# Nanobody mutations at a mixed acidic and hydrophobic site on a DUF1027 protein

A surface that mixes carboxylates, exposed backbone and hydrophobic side chains makes competing demands: a binder must cover the nonpolar groups without leaving polar ones buried and unpaired. The target here, a DUF1027 domain-containing protein from the Terrabacteria group, presents such a surface where a strand near its N-terminus lies beside a helix. The binder is a 125-residue nanobody. All structures and binding outcomes below are computational estimates, and none has been measured.

Target sequence: MIIETEVGSFEIVKNYRDAFDITKFVERYVDVAFDRYTYIVGDMASDILRLRGFSQDPKGVNGYKKIPDYINESCNHNCPFYVLKRIKKEQVKV

Starting nanobody: QVQLQESGGGLVQPGGSLRLSCAASGLTSSIQLMGWFRQAPGKEREFVAMIAWNSPSTDYADSVKGRFTISRDNGKNTVYLQMDSLKPEDTAVYYCAASRRFSSGYRRPEKYDSWGQGTQVTVSS

Co-folded model of the target and the binder:
């Protein structure tokens, strides 16, 4: 499923327990923190949305292959979470 | 292109209820956000409610919270506005709107790409 937002276009790769809320995602999104990342993981471990970015380079410090370990460490009670993959598009000028 | 058609408006007594419908047609797969707005004579168009198309996210104007409920049926490409406990100040033309992009500015009419022609709601004793 593809979502189009003011902060970018994304594919929902995983939506465990219907965790994705587009308003909360956009409200939590900070461009300087997340624009560089291809993958964004959202989790509800503390009943508050937390976002974490992961890079497309699987061997990088924040490589996307680390997402499963991040989830296991962060979702210690089978918490709701989602994984988004950024779709590269040219920006639409206003 | 998305085309929107409202229905369900009418005349109702104070305390009564109406259910508005907004049927979408055309490129409905492009819809990301739907909203209801209203405009009373001599006033600016004001936000009433919004619903995200592919996420369980809704919001309401403070003046209608607890009385109005927005919902959707994606199989019918239709959004509903259930209006309960209606008051004379709810009298307006109600407009359905849609956007190809979700925006946190969904209360602003300029964030919407498509508009219906409106349906009249009159609350009068």
């Amino acid at each position: 499923m593809i979502i189009e937002t003011e902060v970018g276009s994304f594919e929902i790769v995983k939506n465990y327990r219907d965790a994705f809320d587009i308003t909360k995602f956009v409200e939590r999104y900070v461009d300087v923190a997340f624009d560089r990342y291809t993958y964004i993981v959202g989790d509800m471990a503390s009943d508050i949305l937390r976002l974490r970015g992961f890079s497309q380079d699987p061997k990088g410090v924040n490589g996307y292959k680390k997402i499963p370990d991040y989830i296991n460490e962060s979702c210690n009670h089978n918490c709701p979470f989602y994984v988004l993959k950024r779709i590269k598009k040219e920006q639409v000028k206003v | 292109q998305v085309q929107l058609q409202e229905s369900g408006g009418g005349l109702v007594q104070p305390g009564g209820s109406l259910r508005l419908s907004c049927a979408a047609s055309g490129l409905t797969s492009s819809i990301q956000l739907m909203g209801w707005f209203r405009q009373a004579p001599g006033k600016e168009r004001e936000f009433v409610a919004m619903i995200a198309w592919n996420s369980p996210s809704t919001d309401y104007a403070d003046s209608v919270k607890g009385r109005f409920t927005i919902s959707r049926d994606n199989g019918k490409n239709t959004v509903y506005l259930q209006m309960d406990s209606l008051k004379p100040e709810d009298t307006a033309v109600y407009y359905c709107a849609a956007s190809r992009r979700f925006s946190s500015g969904y209360r602003r009419p300029e964030k919407y790409d498509s508009w219906g022609q409106g349906t009249q709601v009159t609350v009068s004793s």

Numbering is sequential along each chain and follows no antibody scheme. Each design is made from, and compared with, the running best, which is initially the starting nanobody.

## 1. M50Y and S104H

After M50Y in CDR2 and S104H in CDR3, the binder is predicted to hold the target far more loosely than the running best does. Binder M50 only grazes target T23, whereas S104 hydrogen-bonds to target E6 through both backbone and side chain. Either aromatic ring might crowd the interface, but the variant cannot be placed reliably, so the cause is unresolved.

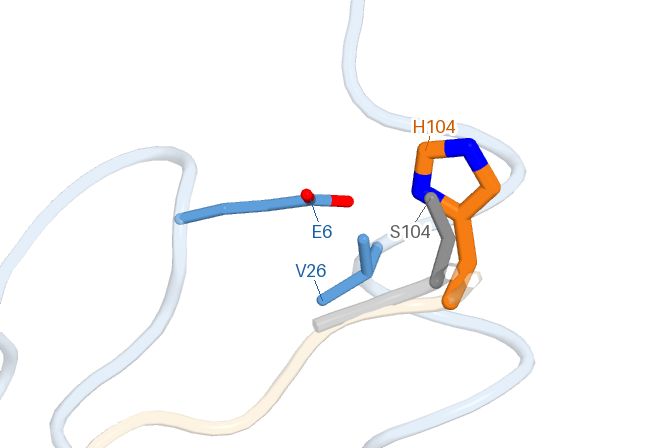
S104H near target E6 and V26, with the old side chain in gray, the new one in orange and target residues in blue. Each close-up shows one of several predicted models, with close polar atoms joined by dashes; the description keeps to bonds found in a majority of the models.

## 2. N54Y and S55G

With N54Y and S55G in CDR2, the binder is predicted to bind about as strongly as the running best. Tyrosine rests against target M1, as asparagine does. Glycine gives up the serine's contact with target I22 and its hydrogen bonds to the F20 and I22 backbone. Those interactions may be worth little, or tyrosine may offset their loss. Neither mutation is kept.

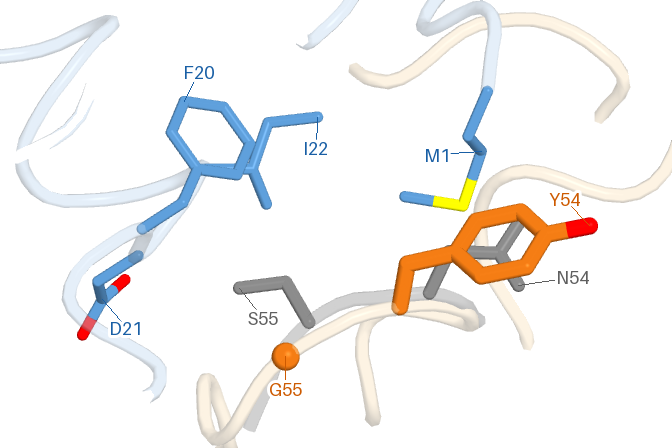
S55G and N54Y with target M1, F20, D21 and I22.

## 3. A52V and S57Q

When A52V and S57Q are introduced into CDR2, predicted binding is weakened. Binder A52 lies at the edge of target I22, and the S57 hydroxyl hydrogen-bonds to target D21 and T23. Both replacements add bulk, and glutamine carries its polar group farther from the backbone. No dependable pose emerges to show which change matters.

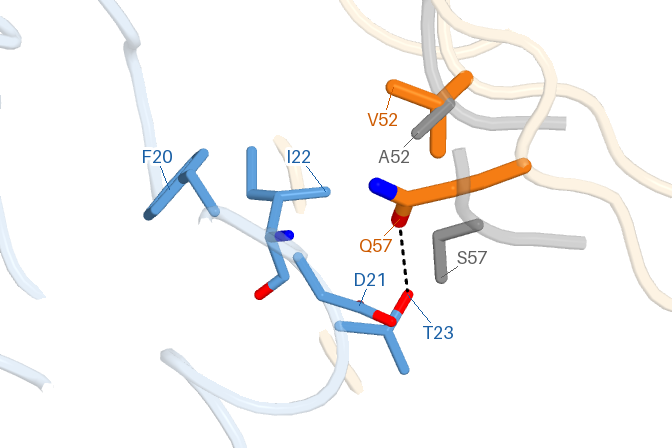
S57Q and A52V with target F20, D21, I22 and T23.

## 4. P56R and S104K

After P56R in CDR2 and S104K in CDR3, the binder is expected to hold the target more tightly. Proline brushes target F20, and arginine finds no stable partner. K104 keeps the backbone hydrogen bond to target E6 and trades the serine's side-chain bond for contact with V26, while binder R101 gains contact with E6. Added positive charge plausibly suits this acidic surface, although the two contributions are not separated. Both mutations enter the running best.

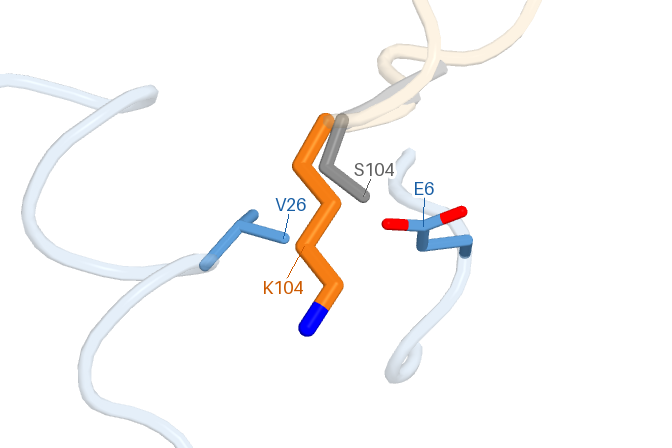
S104K with target E6 and V26.

## 5. R100K and F102W

With R100K and F102W in CDR3, the computed binding is weaker than that of the running best. Position 100 remains marginal to target E4. Binder F102 bridges the site, pairing its backbone with that of target E4 and E6 while its ring lies against T5, I22, T23 and V26. Tryptophan preserves all but the T5 contact.

Elsewhere, binder R56 and R101 gain target D18 and E4, respectively, but S57 loses its bond to D21 and K104 leaves V26. The larger ring may unsettle its neighbours.

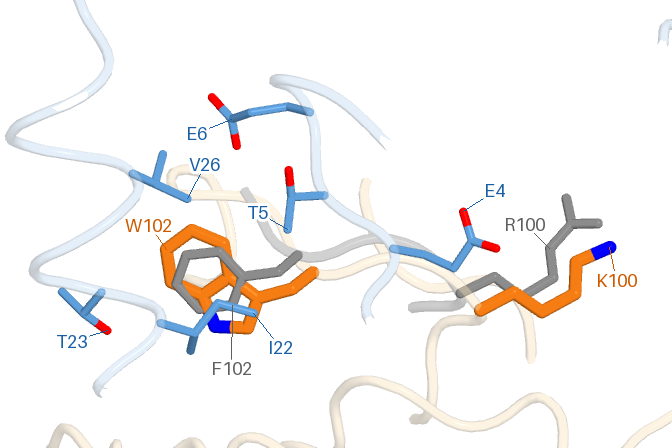
F102W and R100K with target E4, T5, E6, I22, T23 and V26.

## 6. S55L and K104T

When S55L and K104T are introduced, modelled binding is weakened. Leucine adds target M1 to the serine's F20 and I22 contacts but cannot hydrogen-bond to the I22 backbone. Threonine retains the lysine's contacts and adds a side-chain bond to target E6, while binder S57 loses its bond to D21. The new interactions may not repay the lost bonds and positive charge.

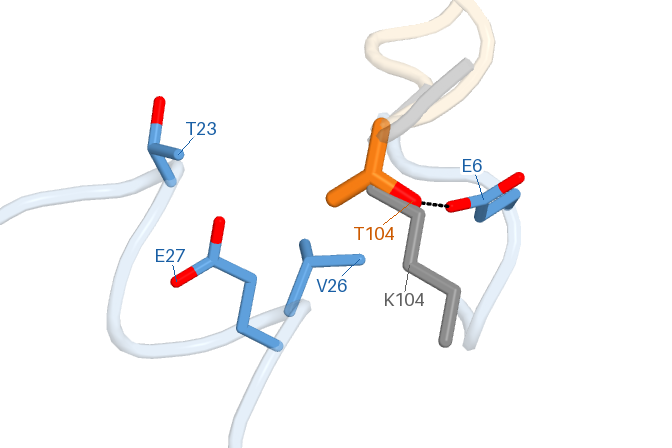
K104T with target E6, T23, V26 and E27.

## 7. S57N and F102Y

After S57N and F102Y, the binder is predicted to hold on more loosely. Asparagine still hydrogen-bonds to target D21 and T23. Tyrosine keeps the backbone pairing and gains a hydrogen bond to T23 but, like tryptophan, loses T5. Binder Q32 also lets go of target E4, and S55 loses its bond to the I22 backbone, suggesting a cost spread over several loops.

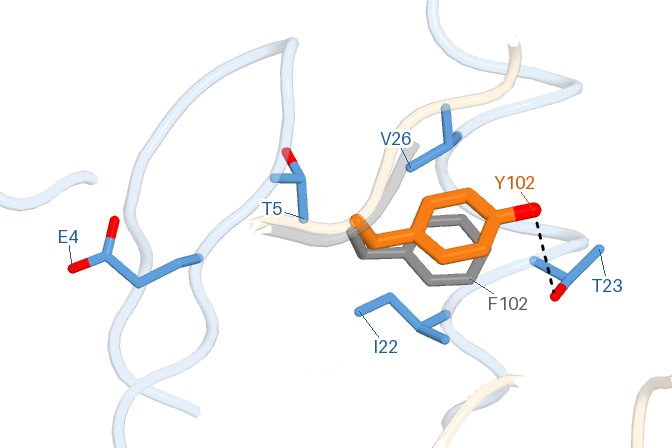
F102Y with target E4, T5, I22, T23 and V26.

## 8. S55G and S57K

With S55G and S57K, the binder is predicted to bind far more weakly. The mutations remove the hydroxyls that bond to the target I22 backbone and to D21 and T23, and the resulting pose is uncertain. Lysine could in principle pair with D21, but may be too long for this position. Glycine is tolerated in design 2, which casts suspicion on S57K without isolating it.

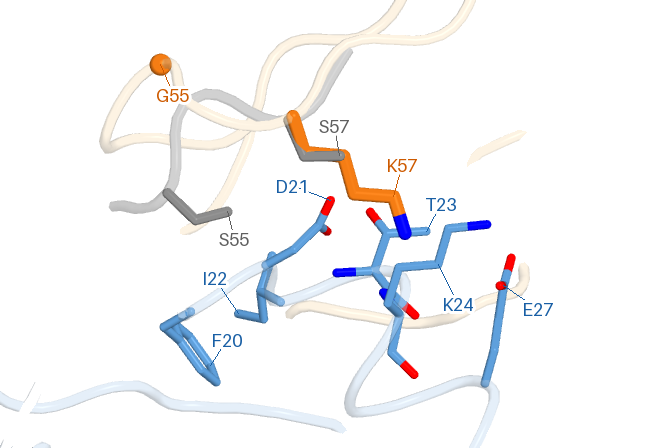
S55G and S57K laid onto the earlier pose, with target F20 through K24 and E27.

## 9. R101T and F102I

When R101T and F102I are introduced into CDR3, predicted binding is greatly weakened. Binder R101 lies along target T5 and E6, beside the F102 ring that spans strand and helix. The shorter, β-branched replacements remove a positive charge and a broad aromatic face together. Either loss could matter, and the modelled complex is too uncertain to distinguish them.

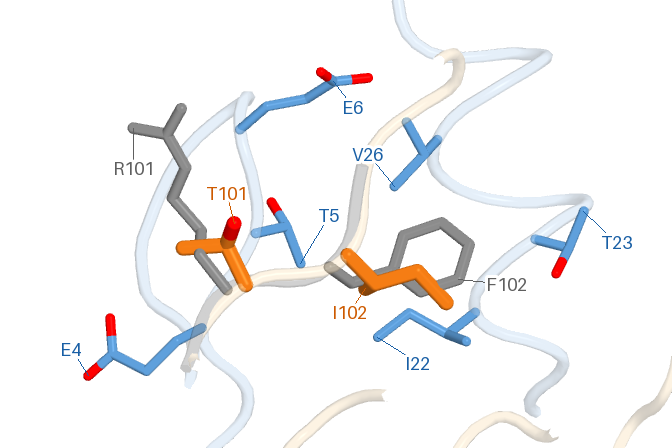
F102I and R101T laid onto the earlier pose, with target E4, T5, E6, I22, T23 and V26.

## 10. S57T and R100F

After S57T and R100F, the binder is expected to hold the target more loosely. Threonine keeps the hydrogen bond to target D21 but not to T23, and phenylalanine, like arginine, hardly reaches E4. Binder S55 withdraws from target I22, and R101 from E6. The extra methyl group may disturb CDR2, though the lost charge at position 100 could also contribute.

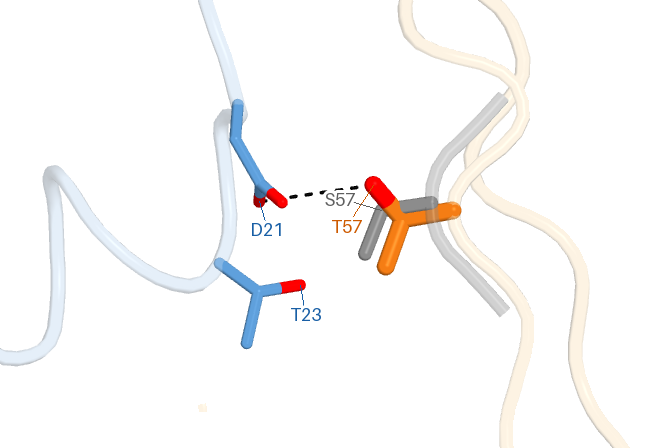
S57T with target D21 and T23.

## 11. S57D and R101I

With S57D and R101I, the computed binding is weaker. Aspartate hydrogen-bonds to the backbone of target I22 and T23 but brings a negative charge close to D21. Isoleucine retains target T5 and loses E6, and binder S55 loses its bond to the I22 backbone. Both mutations make the binder less positive, a likely disadvantage against these carboxylates.

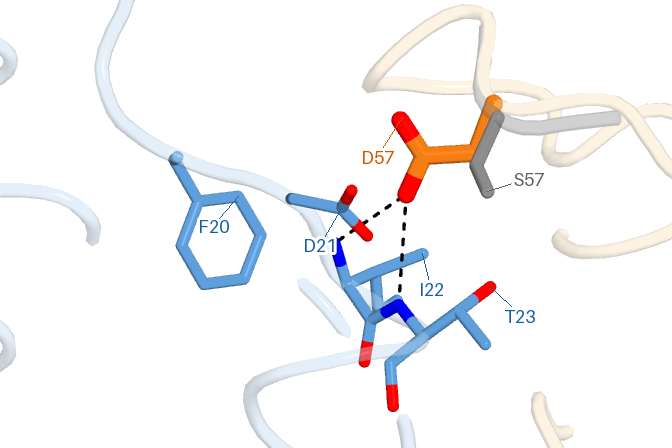
S57D with target F20, D21, I22 and T23.

## 12. S57N

When S57N is introduced alone, predicted binding is weakened. Asparagine keeps the hydrogen bond to target D21 and loses the one to T23. Because it retains both in design 7, that loss may not be the whole explanation, and serine's compactness may also count. The result shows that the decline in design 7 need not come from F102Y.

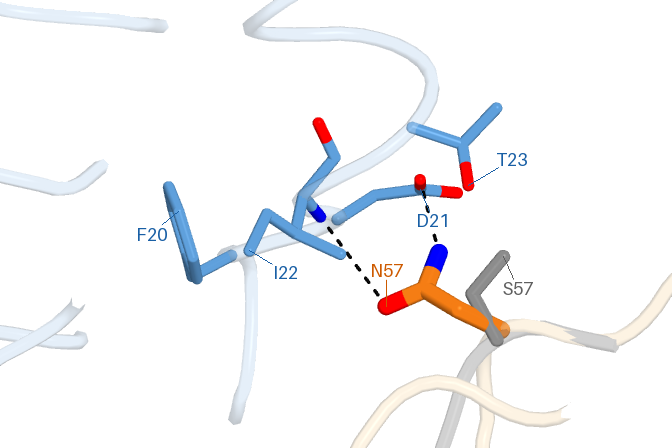
S57N with target F20, D21, I22 and T23.

## 13. Q32K and A52Y

After Q32K in CDR1 and A52Y in CDR2, the binder is predicted to hold on far more loosely. Binder Q32 contacts target E4 and hydrogen-bonds to its backbone, while A52 sits just short of I22. No reliable pose is obtained. Together with design 3, this hints at limited room around position 52, although neither design tests it alone.

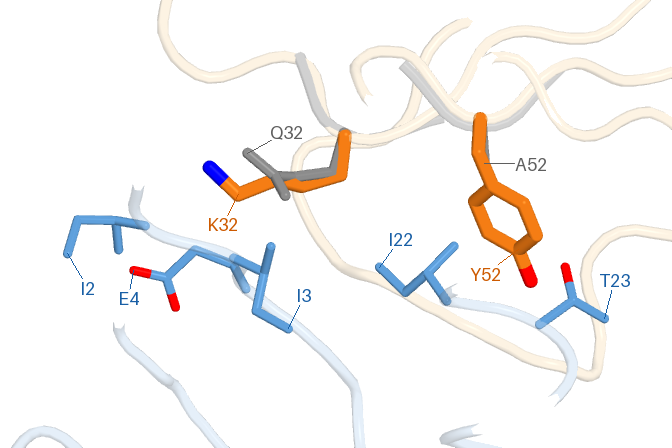
Q32K and A52Y laid onto the earlier pose, with target I2, I3, E4, I22 and T23.

## 14. Q32T

With Q32T alone, the binder is predicted to bind more strongly than the running best. Threonine gives up the glutamine's interactions with target E4 and meets I22 instead. The pose shifts: binder W53 settles against target M1, I12 and F20, while N54 leaves M1 and S55 leaves I22. The shorter side chain appears to permit hydrophobic contact that outweighs the lost hydrogen bonds. Q32T is carried forward.

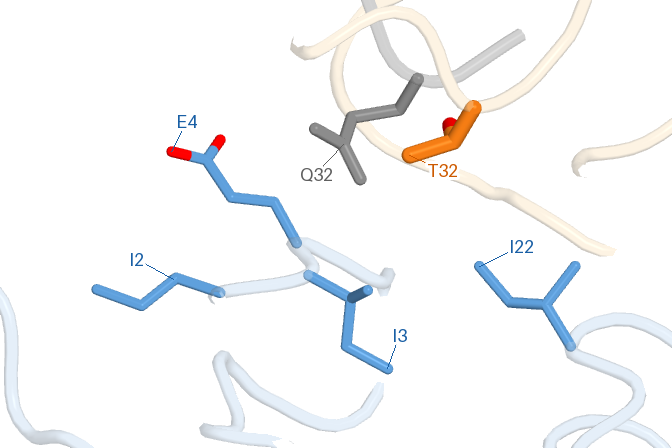
Q32T with target I2, I3, E4 and I22.

## 15. R101K and S103R

When R101K and S103R are introduced, modelled binding is weakened. Lysine preserves the arginine's contacts with target E4, T5 and E6. R103 still touches E6 but lacks the serine's hydrogen bond to it. Extra positive charge is therefore not sufficient, and a short, well-placed donor may serve E6 better.

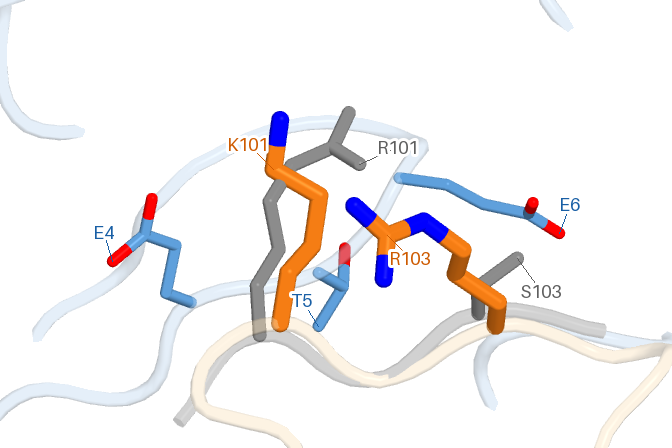
R101K and S103R with target E4, T5 and E6.

## 16. N54T and R101L

After N54T and R101L, the binder is expected to hold the target far more loosely. Position 54 moves from the fringe of target D18 to M1, and leucine retains E4 and T5 but loses E6. Binder S55 gains target D21, yet T32 leaves I22 and W53 leaves M1 and I12. Much of the hydrophobic contact gained in design 14 is undone, which may compound the loss of the arginine's charge.

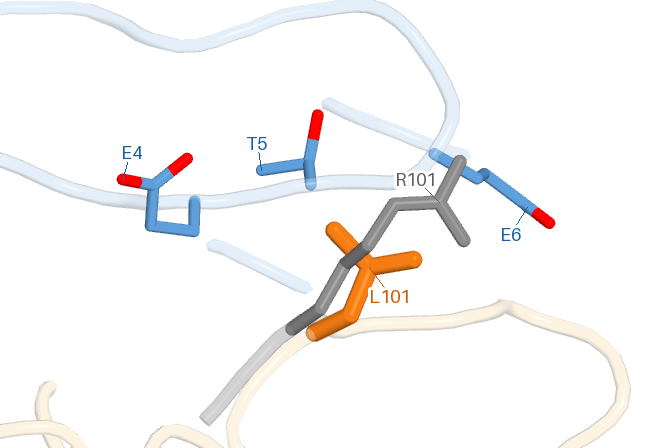
R101L with target E4, T5 and E6.

## 17. S55G

With S55G alone, the binder is predicted to bind about as strongly as the running best. In the current pose, neither serine nor glycine has a persistent target contact, so removing the hydroxyl plausibly costs little. The running best retains S55.

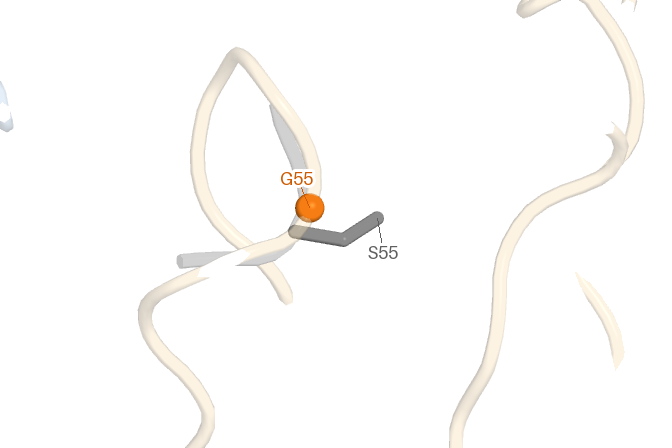
S55G, with no target residue close enough to be drawn.

## 18. R56P and S103Q

When R56P and S103Q are introduced, predicted binding is greatly weakened. By this stage binder R56 forms a salt bridge with target D18, bonds to its backbone and touches D21, whereas proline merely skims F20. Glutamine, like arginine before it at 103, touches target E6 without hydrogen-bonding to it.

Binder N54 and S55 recover contacts seen in the starting design, but T32 loses target I22 and W53 loses M1 and I12. Losses in all three loops probably combine.

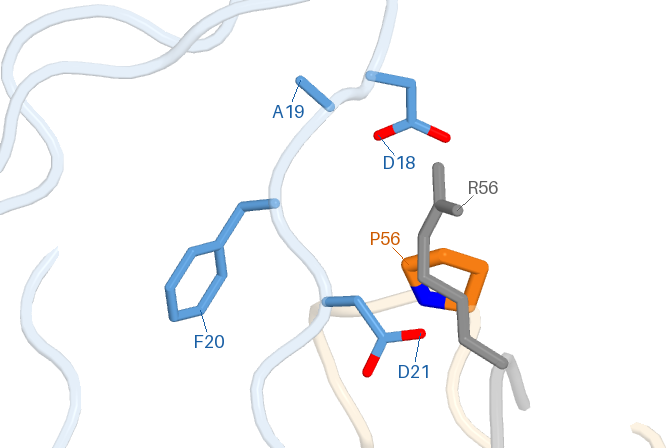
R56P with target D18, A19, F20 and D21.

## 19. N54Y and R56K

After N54Y and R56K, the binder is predicted to hold the target more tightly. Where asparagine only approaches target D18, tyrosine lies against M1, I3, F20 and I22 and forms a backbone-to-backbone hydrogen bond with I22. Binder W53 relinquishes M1, I12 and F20. Lysine keeps the positive charge but loses the D18 interactions and only grazes D21, while binder S55 gains hydrogen bonds to target D21 and T23.

Tyrosine appears to take over the hydrophobic patch, although its contribution is not isolated. It reaches only M1 in design 2, so its value probably depends on the surrounding residues and pose. Both mutations are kept.

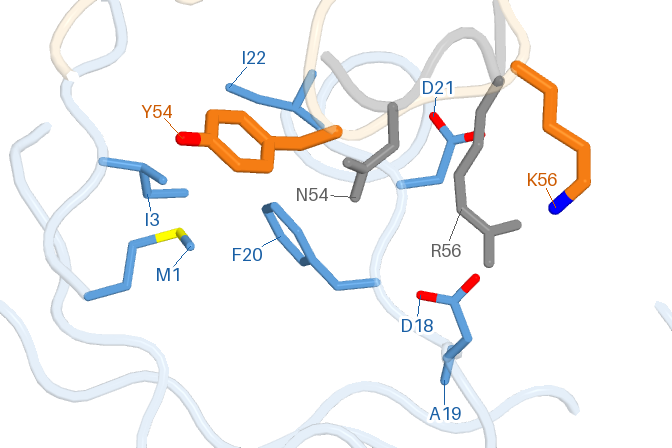
N54Y and R56K with target M1, I3, D18, A19, F20, D21 and I22.

## The resulting nanobody

Design 19 is the best overall, carrying Q32T, N54Y, P56K and S104K relative to the start. It is predicted to bind far more strongly than the starting nanobody, with moderate confidence in the modelled interface.

Final sequence: QVQLQESGGGLVQPGGSLRLSCAASGLTSSITLMGWFRQAPGKEREFVAMIAWYSKSTDYADSVKGRFTISRDNGKNTVYLQMDSLKPEDTAVYYCAASRRFSKGYRRPEKYDSWGQGTQVTVSS

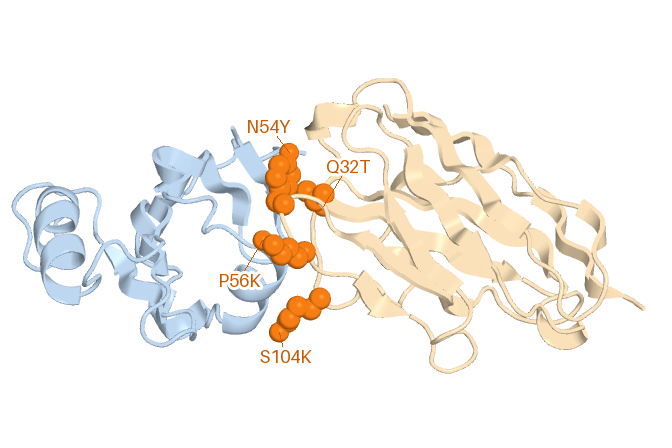
The final complex, with the target in pale blue, the binder in pale orange and side chains that differ from the start as orange spheres.

## What the target asks of a binder

In CDR3, the predictions favor phenylalanine at 102, with its backbone paired to target E4 and E6 and its ring against T5, I22, T23 and V26. Around it they favor arginine at 101 along target E4 to E6, serine at 103 as a donor to E6, and lysine at 104 reaching V26 and E27. Most of these preferences rest on paired mutations.

On the hydrophobic side, they favor a compact threonine at binder position 32 against target I22, and an aromatic CDR2 residue, finally Y54, over M1, I3, F20 and I22. Small hydroxyl side chains suit the edge formed by target D21 and T23: serine is preferred to every alternative tried at 57, while the role of S55 varies with the pose. A basic residue at 56 is favored, though it need not form a salt bridge.

The predictions argue against added bulk at binder positions 52 and 57, negative charge beside target D21, uncharged replacements for R101, other side chains at 102, and longer ones at 103 that forfeit the hydrogen bond to target E6.